Mutating an antibody Fv against a Bacillaceae sulfurtransferase

The target was a sulfurtransferase from Bacillaceae, possibly one domain of it: MVFYILIAAIITFYSYQRYAPVLGVYKVNDYSVFEKEFILDLRDYQTTAKEPINNSINIPYAYLKRFYKEIPTNKLMIIATDSVEKNLAIRFLIKKKFKVTGYLIKVNLKN

The starting heavy chain (HC) and light chain (LC), each numbered sequentially, were: VH: QVQLVQSGAEVKKPGASVKVSCETSGYTLFIPMISWVRQAPGHGLEWMGWIFTIFGIENYAQKLQGRVTMTTDTSTSTAYMELRSLRSDDTAVYYCARGLPATFSADYWGQGTLVTVSS VL: DIQMTQSPSSVSASVGDRVTITCRASQGYKYYRAWFQHKPGKAPKLLIYALSFRFSGVPSRFSGSGSGTDFTLTISSLQPEDFATYYCQQGYFKDGTFGQGTRLEIK

In silico complex, binder last:
Amino acid sequence: MVFYILIAAIITFYSYQRYAPVLGVYKVNDYSVFEKEFILDLRDYQTTAKEPINNSINIPYAYLKRFYKEIPTNKLMIIATDSVEKNLAIRFLIKKKFKVTGYLIKVNLKN
Amino acid sequence: QVQLVQSGAEVKKPGASVKVSCETSGYTLFIPMISWVRQAPGHGLEWMGWIFTIFGIENYAQKLQGRVTMTTDTSTSTAYMELRSLRSDDTAVYYCARGLPATFSADYWGQGTLVTVSS
Amino acid sequence: DIQMTQSPSSVSASVGDRVTITCRASQGYKYYRAWFQHKPGKAPKLLIYALSFRFSGVPSRFSGSGSGTDFTLTISSLQPEDFATYYCQQGYFKDGTFGQGTRLEIK
């Protein structure tokens, strides 16, 4: 009984972190926001080297937990590759005392 | 404390190759990014390339493409830069530096290695 | 490749003076702009990264700023230890171009 309850709690927590939207963080549709906000681009280097975003710093999502302390500000918006990555990244950044003002979804380039 | 210690000065003839080492200490075995920069006498700093050990990616200055190879050895915490087909205008002090992946900024630098190319 | 124009090539100044050095990049990755100090016989030293942020241990008299293609290093009150050559850099992934340098000399 207790063992199965603990497993179910772990699975529920994991699913919530991945799939539940973060309240108060809104999708952005307009490139004009890039001119005013500090942008964290979570896409891989192959993509951003070909399609760079001028007002951004690029940390691929796989390395965010390792390199987030190098981000020079605490207020930012993000570019993420999908909704799961977006949810996980925003929760991580808020936990690390960042203010996340918005997000945009852009996929990585394929070969 | 992060420290980068480079190999000693070298004298080479035109057409030869040189391999400069850059041993890191105060790191764990993980070296995320190393940059190489040189300065010829009477000239400014010249970027040679980056190596991103965590991504298996090297990027070289266009001028040096085909003549330069940058590698790392994680077992010894050492980065290497090899420059081939040396010419007299390759005479310079060669620096390694740790790069910060988020900003590409070179925060800690080695002491420099003088490479002299003369007949 | 990014084209980088740094000005002036040299400046002669006195202790206490305010000095401004400017770089123009042909293409801009705003938050990949940095400034370095280089003294003879020593390795270069990072002063400013991500356009305007001082690196750890850098005195507050050093500041960076910029807009569009132009970015600047300002030393608000020159000290004797500040006589050196200064380099801008804009670096991202495939490019790490330096400016040609500005030699700051005592008047």

All structures and binding changes here were computed, not measured.

The first step combined HC F30Y and LC F53Y. HC Phe30 lay against target Arg66, and LC Phe53 against target Pro72 and Thr73. Adding these mutations was predicted to make binding no different, so the parent sequence, the best design so far, stood. The tyrosines kept the Arg66 and Pro72 contacts, suggesting that the rings mattered more than the added hydroxyls.

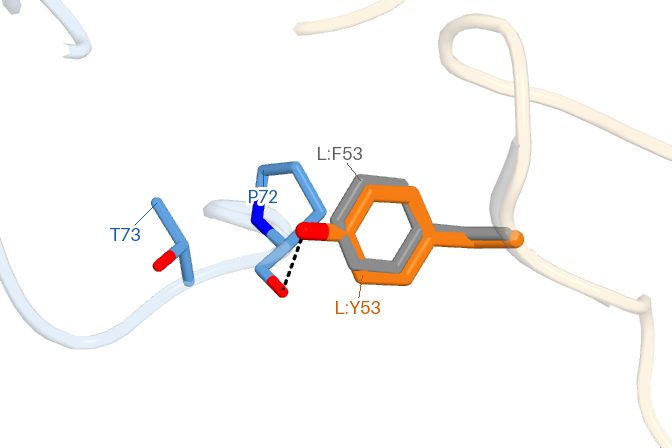
LC F53Y beside target Pro72 and Thr73, with the old side chain gray, the new one orange and target residues blue. The close-ups each come from a single predicted structure, whose polar contacts are dashed; the discussion ignores those that don't recur across predictions.

Next came HC F55I, HC F104Y and LC Y31N. Both phenylalanines touched target Tyr45, Phe55 also met target Tyr63, and LC Tyr31 covered target Phe38 and Asn55 through Ile57. The predicted effect on binding was a reduction. HC Ile55 lost Tyr63, HC Tyr104 only grazed Tyr45, and LC Asn31 lost Phe38 while hydrogen bonding to the Asn55 backbone. That bond probably could not repay the lost packing.

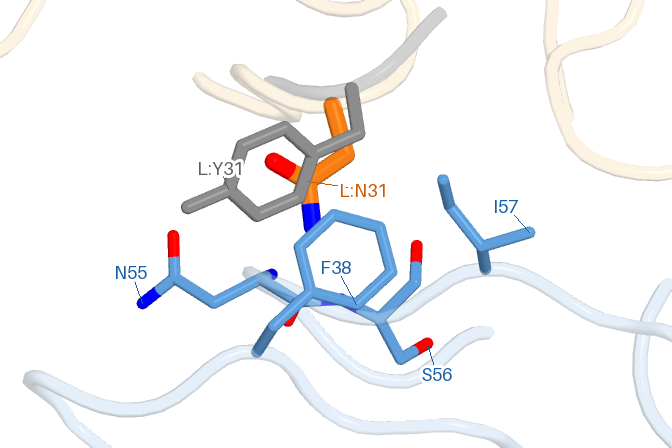
LC Y31N with target Phe38, Asn55, Ser56 and Ile57.

The third step made HC T103V, where threonine grazed target Ile57 and Glu70, with LC Y31I and LC F53M, whose rings met target Phe38 and Pro72 respectively. Taken together, they appeared in the model to disfavor binding strongly. No reliable pose emerged, so contacts could not explain the loss.

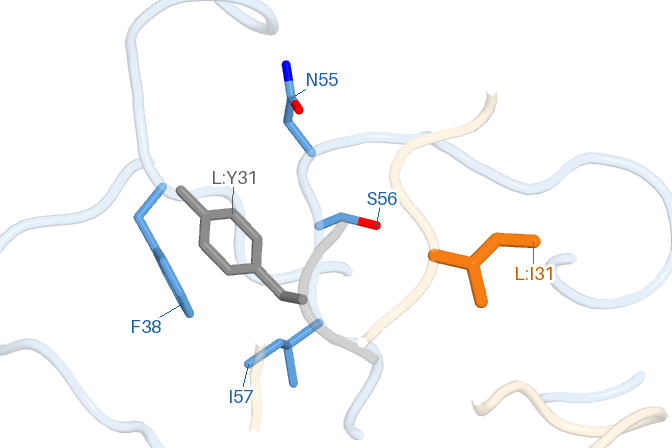
LC Y31I laid onto the earlier pose, near target Phe38 and Ile57.

HC F55V and LC Y31R then replaced the ring against target Tyr45 and Tyr63 and the ring against target Phe38 and Asn55 through Ile57. After these mutations, the binder was expected to bind tighter, and it became the parent sequence. HC Val55 retained both tyrosine contacts, while LC Arg31 kept all its partners and hydrogen bonded to Asn55. Arginine plausibly suited this patch by packing with its long stem and bonding with its tip, although neither mutation was tested alone.

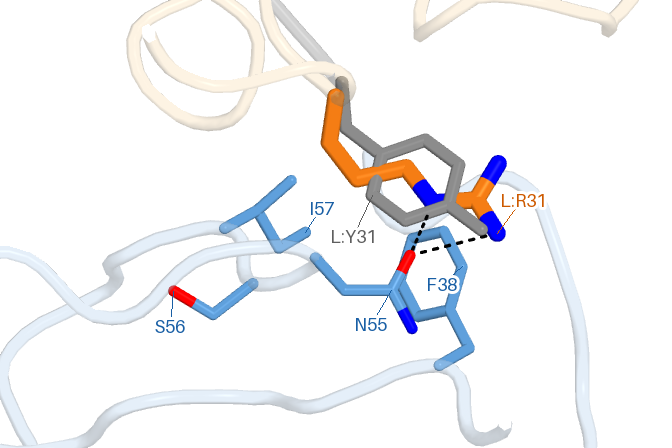
LC Y31R with target Phe38, Asn55, Ser56 and Ile57.

The fifth step paired HC L100Y, at a contact with target Glu70, and LC F53L, whose ring now touched target Phe38, Pro72 and Thr73. The variant was predicted to be a far worse binder than the parent sequence. HC Tyr100 still met Glu70, but LC Leu53 reached only Pro72, and LC Tyr92 lost its hydrogen bond to target Thr48. Leucine may have been too small to span the patch.

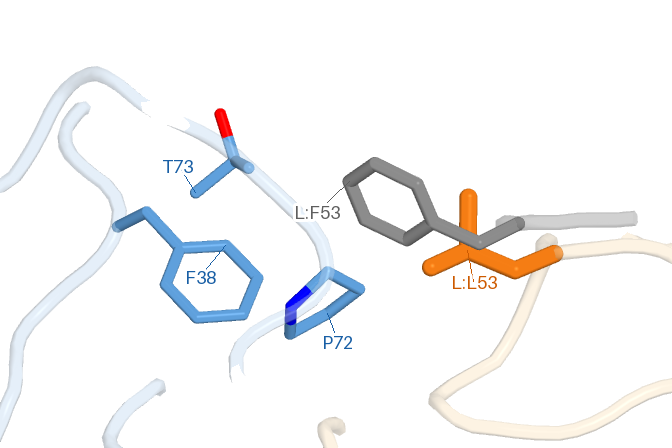
LC F53L with target Phe38, Pro72 and Thr73.

HC V55I and LC R31L followed, changing the valine against target Tyr45 and Tyr63 and the arginine bonded to target Asn55. Adding them was predicted to weaken binding. Both new residues kept their packing partners, but leucine could not form the hydrogen bond, a likely part of the cost.

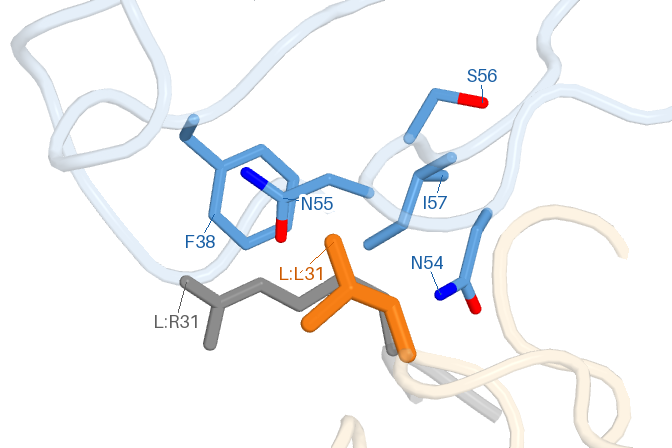
LC R31L with target Phe38 and Asn54 through Ile57.

The seventh step repeated HC V55I beside the two target tyrosines and added HC L100D, where leucine touched target Glu70. The computed effect on binding was a large reduction. The model found no dependable pose, so repulsion between the aspartate and Glu70 was only a plausible guess.

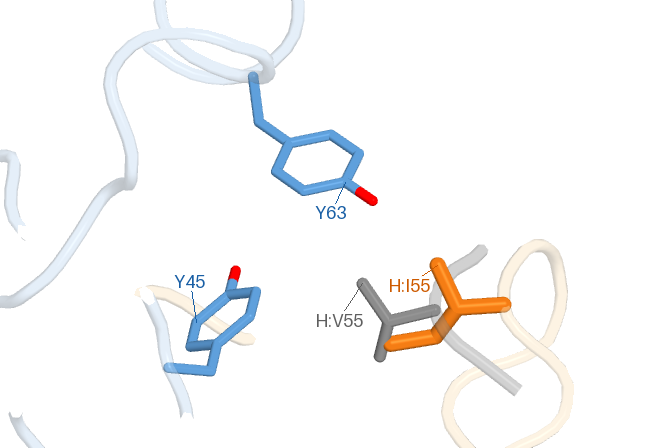
HC V55I laid onto the earlier pose, near target Tyr45 and Tyr63.

Then came HC I31D, HC P32Y and LC F53Y. HC Ile31 had no steady partner, HC Pro32 touched target Phe67, and LC Phe53 covered target Phe38, Pro72 and Thr73. Together they appeared in the model to favor binding, and all entered the parent sequence. HC Asp31 formed a salt bridge with target Arg66, and HC Tyr32 hydrogen bonded to target Glu70, though HC Leu100 and Ala102 each lost an interaction there. LC Tyr53 kept the same partners, so the new polar pairings seemed the likelier cause.

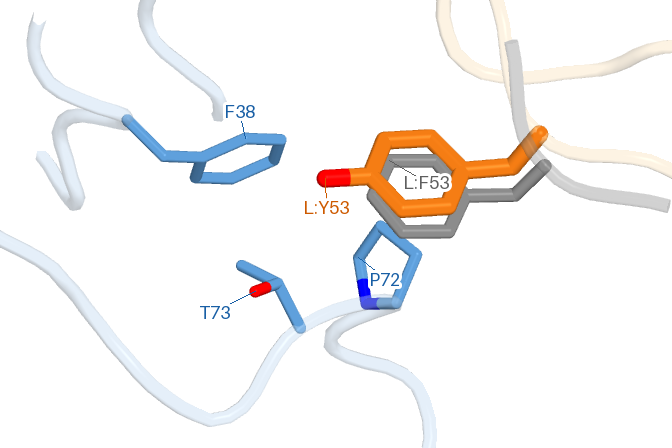
LC F53Y with target Phe38, Pro72 and Thr73.

The ninth step made HC A102K and LC Y29R. The alanine had nestled against target Ile59 and Glu70, and the tyrosine against target Pro52. Afterward, the binder was expected to bind far more loosely. Lysine may have crowded the alanine's site, but there was no trustworthy pose to confirm this.

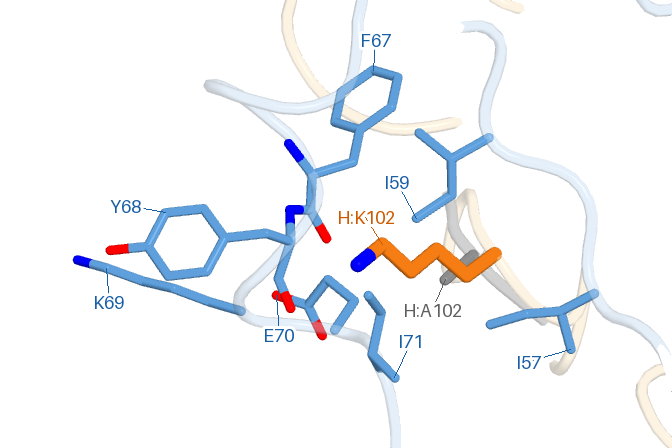
HC A102K laid onto the earlier pose, near target Ile59, Phe67 and Glu70.

HC F104L and LC Y53H changed the ring against target Tyr45 and the ring across target Phe38, Pro72 and Thr73. This variant was modelled as a much worse binder than the parent sequence. HC Leu104 made no lasting contact, and LC His53 kept only Pro72, bonding to its backbone. LC Tyr92 also lost hydrogen bonds to target Thr48 and Asn58. Reduced aromatic coverage probably contributed.

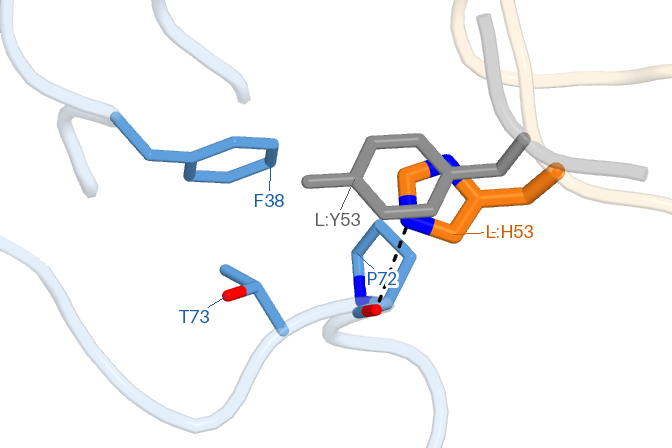
LC Y53H with target Phe38, Pro72 and Thr73.

The eleventh step combined HC T103I, LC Y92L and LC F93R. The threonine only brushed the target, the tyrosine hydrogen bonded to target Thr48 and Asn58, and the phenylalanine touched target Tyr45 and Ala49. Adding these mutations was predicted to weaken binding. HC Ile103 stayed peripheral, LC Arg93 kept only Tyr45, and LC Leu92 had no steady partner. Losing the tyrosine's interactions was a likely cause.

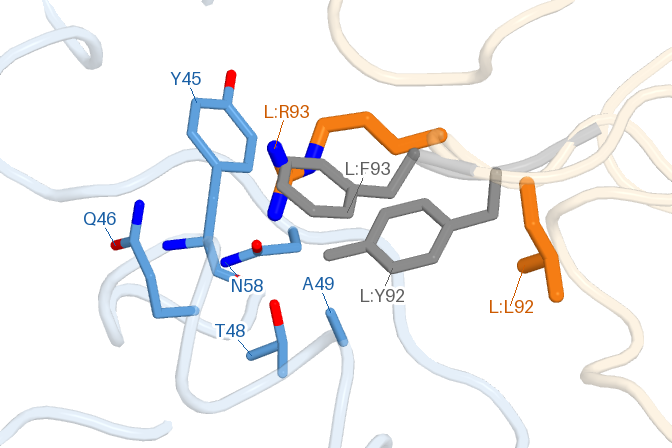
LC F93R and Y92L with target Tyr45, Thr48, Ala49 and Asn58.

Next were HC V55E, where valine met target Tyr45 and Tyr63, and HC P101V, where proline met target Phe67 and Glu70. The predicted effect was an improvement, and both joined the parent sequence. HC Glu55 kept its packing and hydrogen bonded to Tyr63. HC Val101 stayed against Phe67 and bonded to Glu70 through its backbone, perhaps using the amide hydrogen that proline lacks. Either bond could have helped, as could new contacts between HC Phe30 and target Arg66, although HC Tyr32 lost its bond to Glu70.

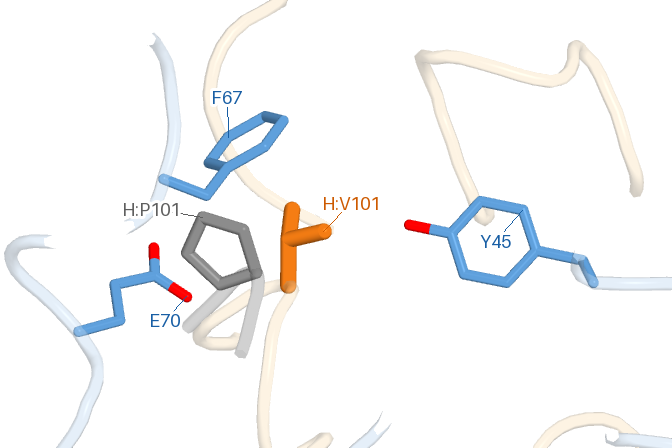
HC P101V with target Tyr45, Phe67 and Glu70.

The thirteenth step made HC I54V and LC F93L. Both old residues touched target Tyr45, and the isoleucine also met target Tyr63 and Phe67. The pair appeared binding-neutral in the model and was not kept. HC Val54 lost Tyr45, while LC Leu93 kept it and gained target Ala49, possibly an even trade.

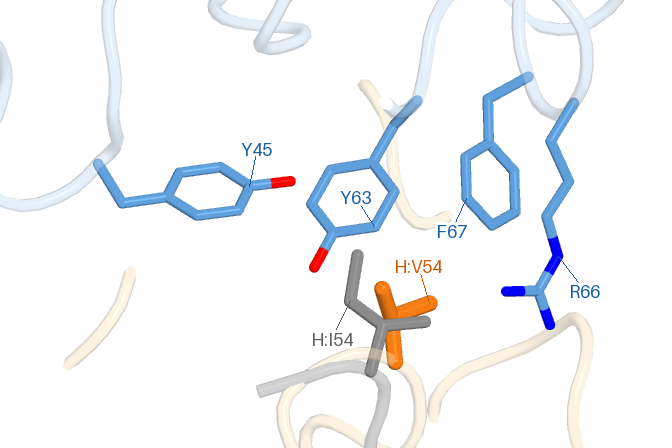
HC I54V with target Tyr45, Tyr63, Arg66 and Phe67.

LC K30S and LC K94E replaced one lysine touching target Asn55 and another without a steady partner. Afterward, the binder was expected to bind as before, and the parent sequence stood. LC Ser30 hydrogen bonded to target Asn54 and Asn55, while LC Glu94 stayed unengaged. The new bonds may merely have replaced bonds to water.

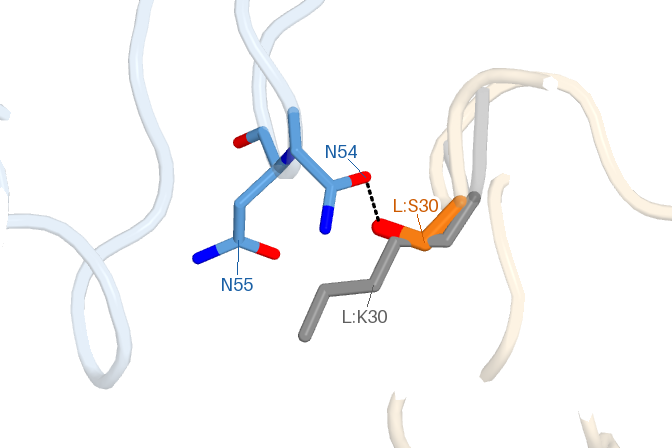
LC K30S with target Asn54 and Asn55.

HC D31Y and HC T103A changed the aspartate paired with target Arg66 and the threonine grazing target Ile57. The variant was predicted to be a worse binder than the parent sequence. HC Ala103 remained marginal. HC Tyr31 hydrogen bonded to Arg66 and touched target Phe67, but the salt bridge was gone and HC Phe30 lost Arg66, suggesting that a negative charge served better here.

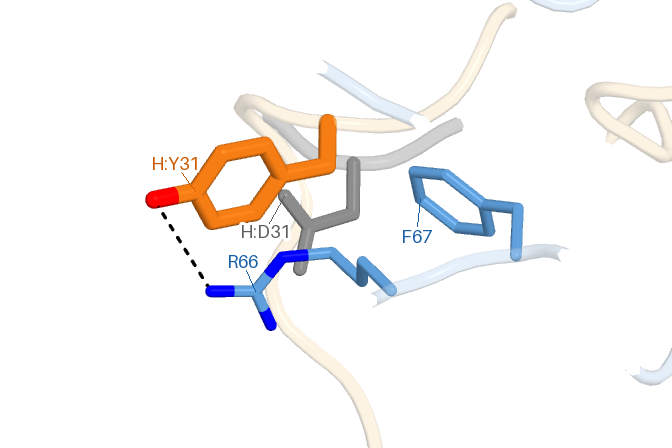
HC D31Y near target Arg66 and Phe67, with the old binder laid onto the new pose.

The sixteenth step paired HC F30Y, at a contact with target Arg66, and LC Y53F, over target Phe38, Pro72 and Thr73. Adding them was predicted to make no difference, and neither was kept. HC Tyr30 retained the backbone bond to Arg66 without the packing, and LC Phe53 kept every partner, so the hydroxyl at LC 53 seemed dispensable.

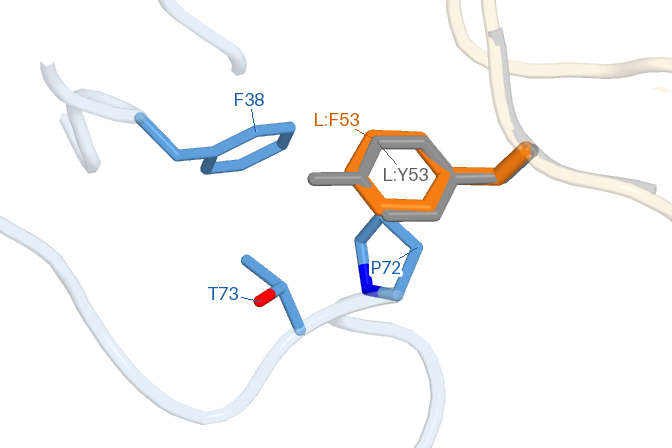
LC Y53F with target Phe38, Pro72 and Thr73.

The best design came from the twelfth step and was predicted to bind far better than the start. It carried HC I31D, P32Y, F55E and P101V with LC Y31R and F53Y: VH: QVQLVQSGAEVKKPGASVKVSCETSGYTLFDYMISWVRQAPGHGLEWMGWIFTIEGIENYAQKLQGRVTMTTDTSTSTAYMELRSLRSDDTAVYYCARGLVATFSADYWGQGTLVTVSS VL: DIQMTQSPSSVSASVGDRVTITCRASQGYKRYRAWFQHKPGKAPKLLIYALSYRFSGVPSRFSGSGSGTDFTLTISSLQPEDFATYYCQQGYFKDGTFGQGTRLEIK

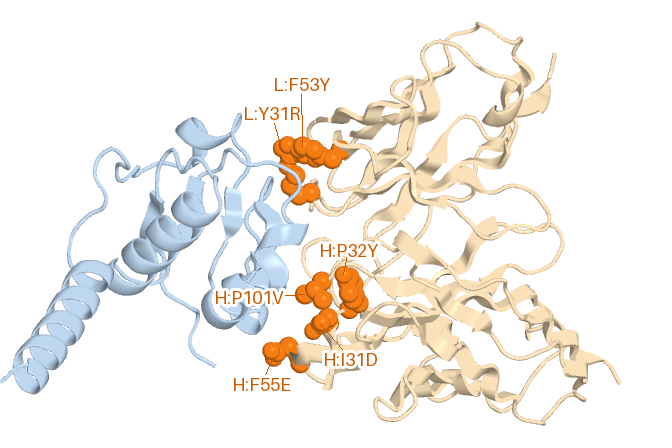
The final complex, with the target pale blue, the binder pale orange and the mutated side chains as orange spheres.

Overall, the predictions favored adding polar bonds while preserving packing, though mutations always came in groups, so each position's role was inferred. On the HC, they favored aspartate at 31 facing target Arg66, a branched hydrophobic residue at 54 against target Tyr63 and Phe67, glutamate at 55 bonding to Tyr63, and valine at 101 and alanine at 102 with their backbones bonded to target Glu70. On the LC, they favored arginine at 31 spanning target Phe38 and Asn55, phenylalanine or tyrosine at 53 over target Pro72, and tyrosine at 92 bonding to target Thr48. They disfavored combinations that put smaller residues at those LC positions, isoleucine at HC 55, aspartate or tyrosine at HC 100, or lysine at HC 102, or that replaced HC Phe104.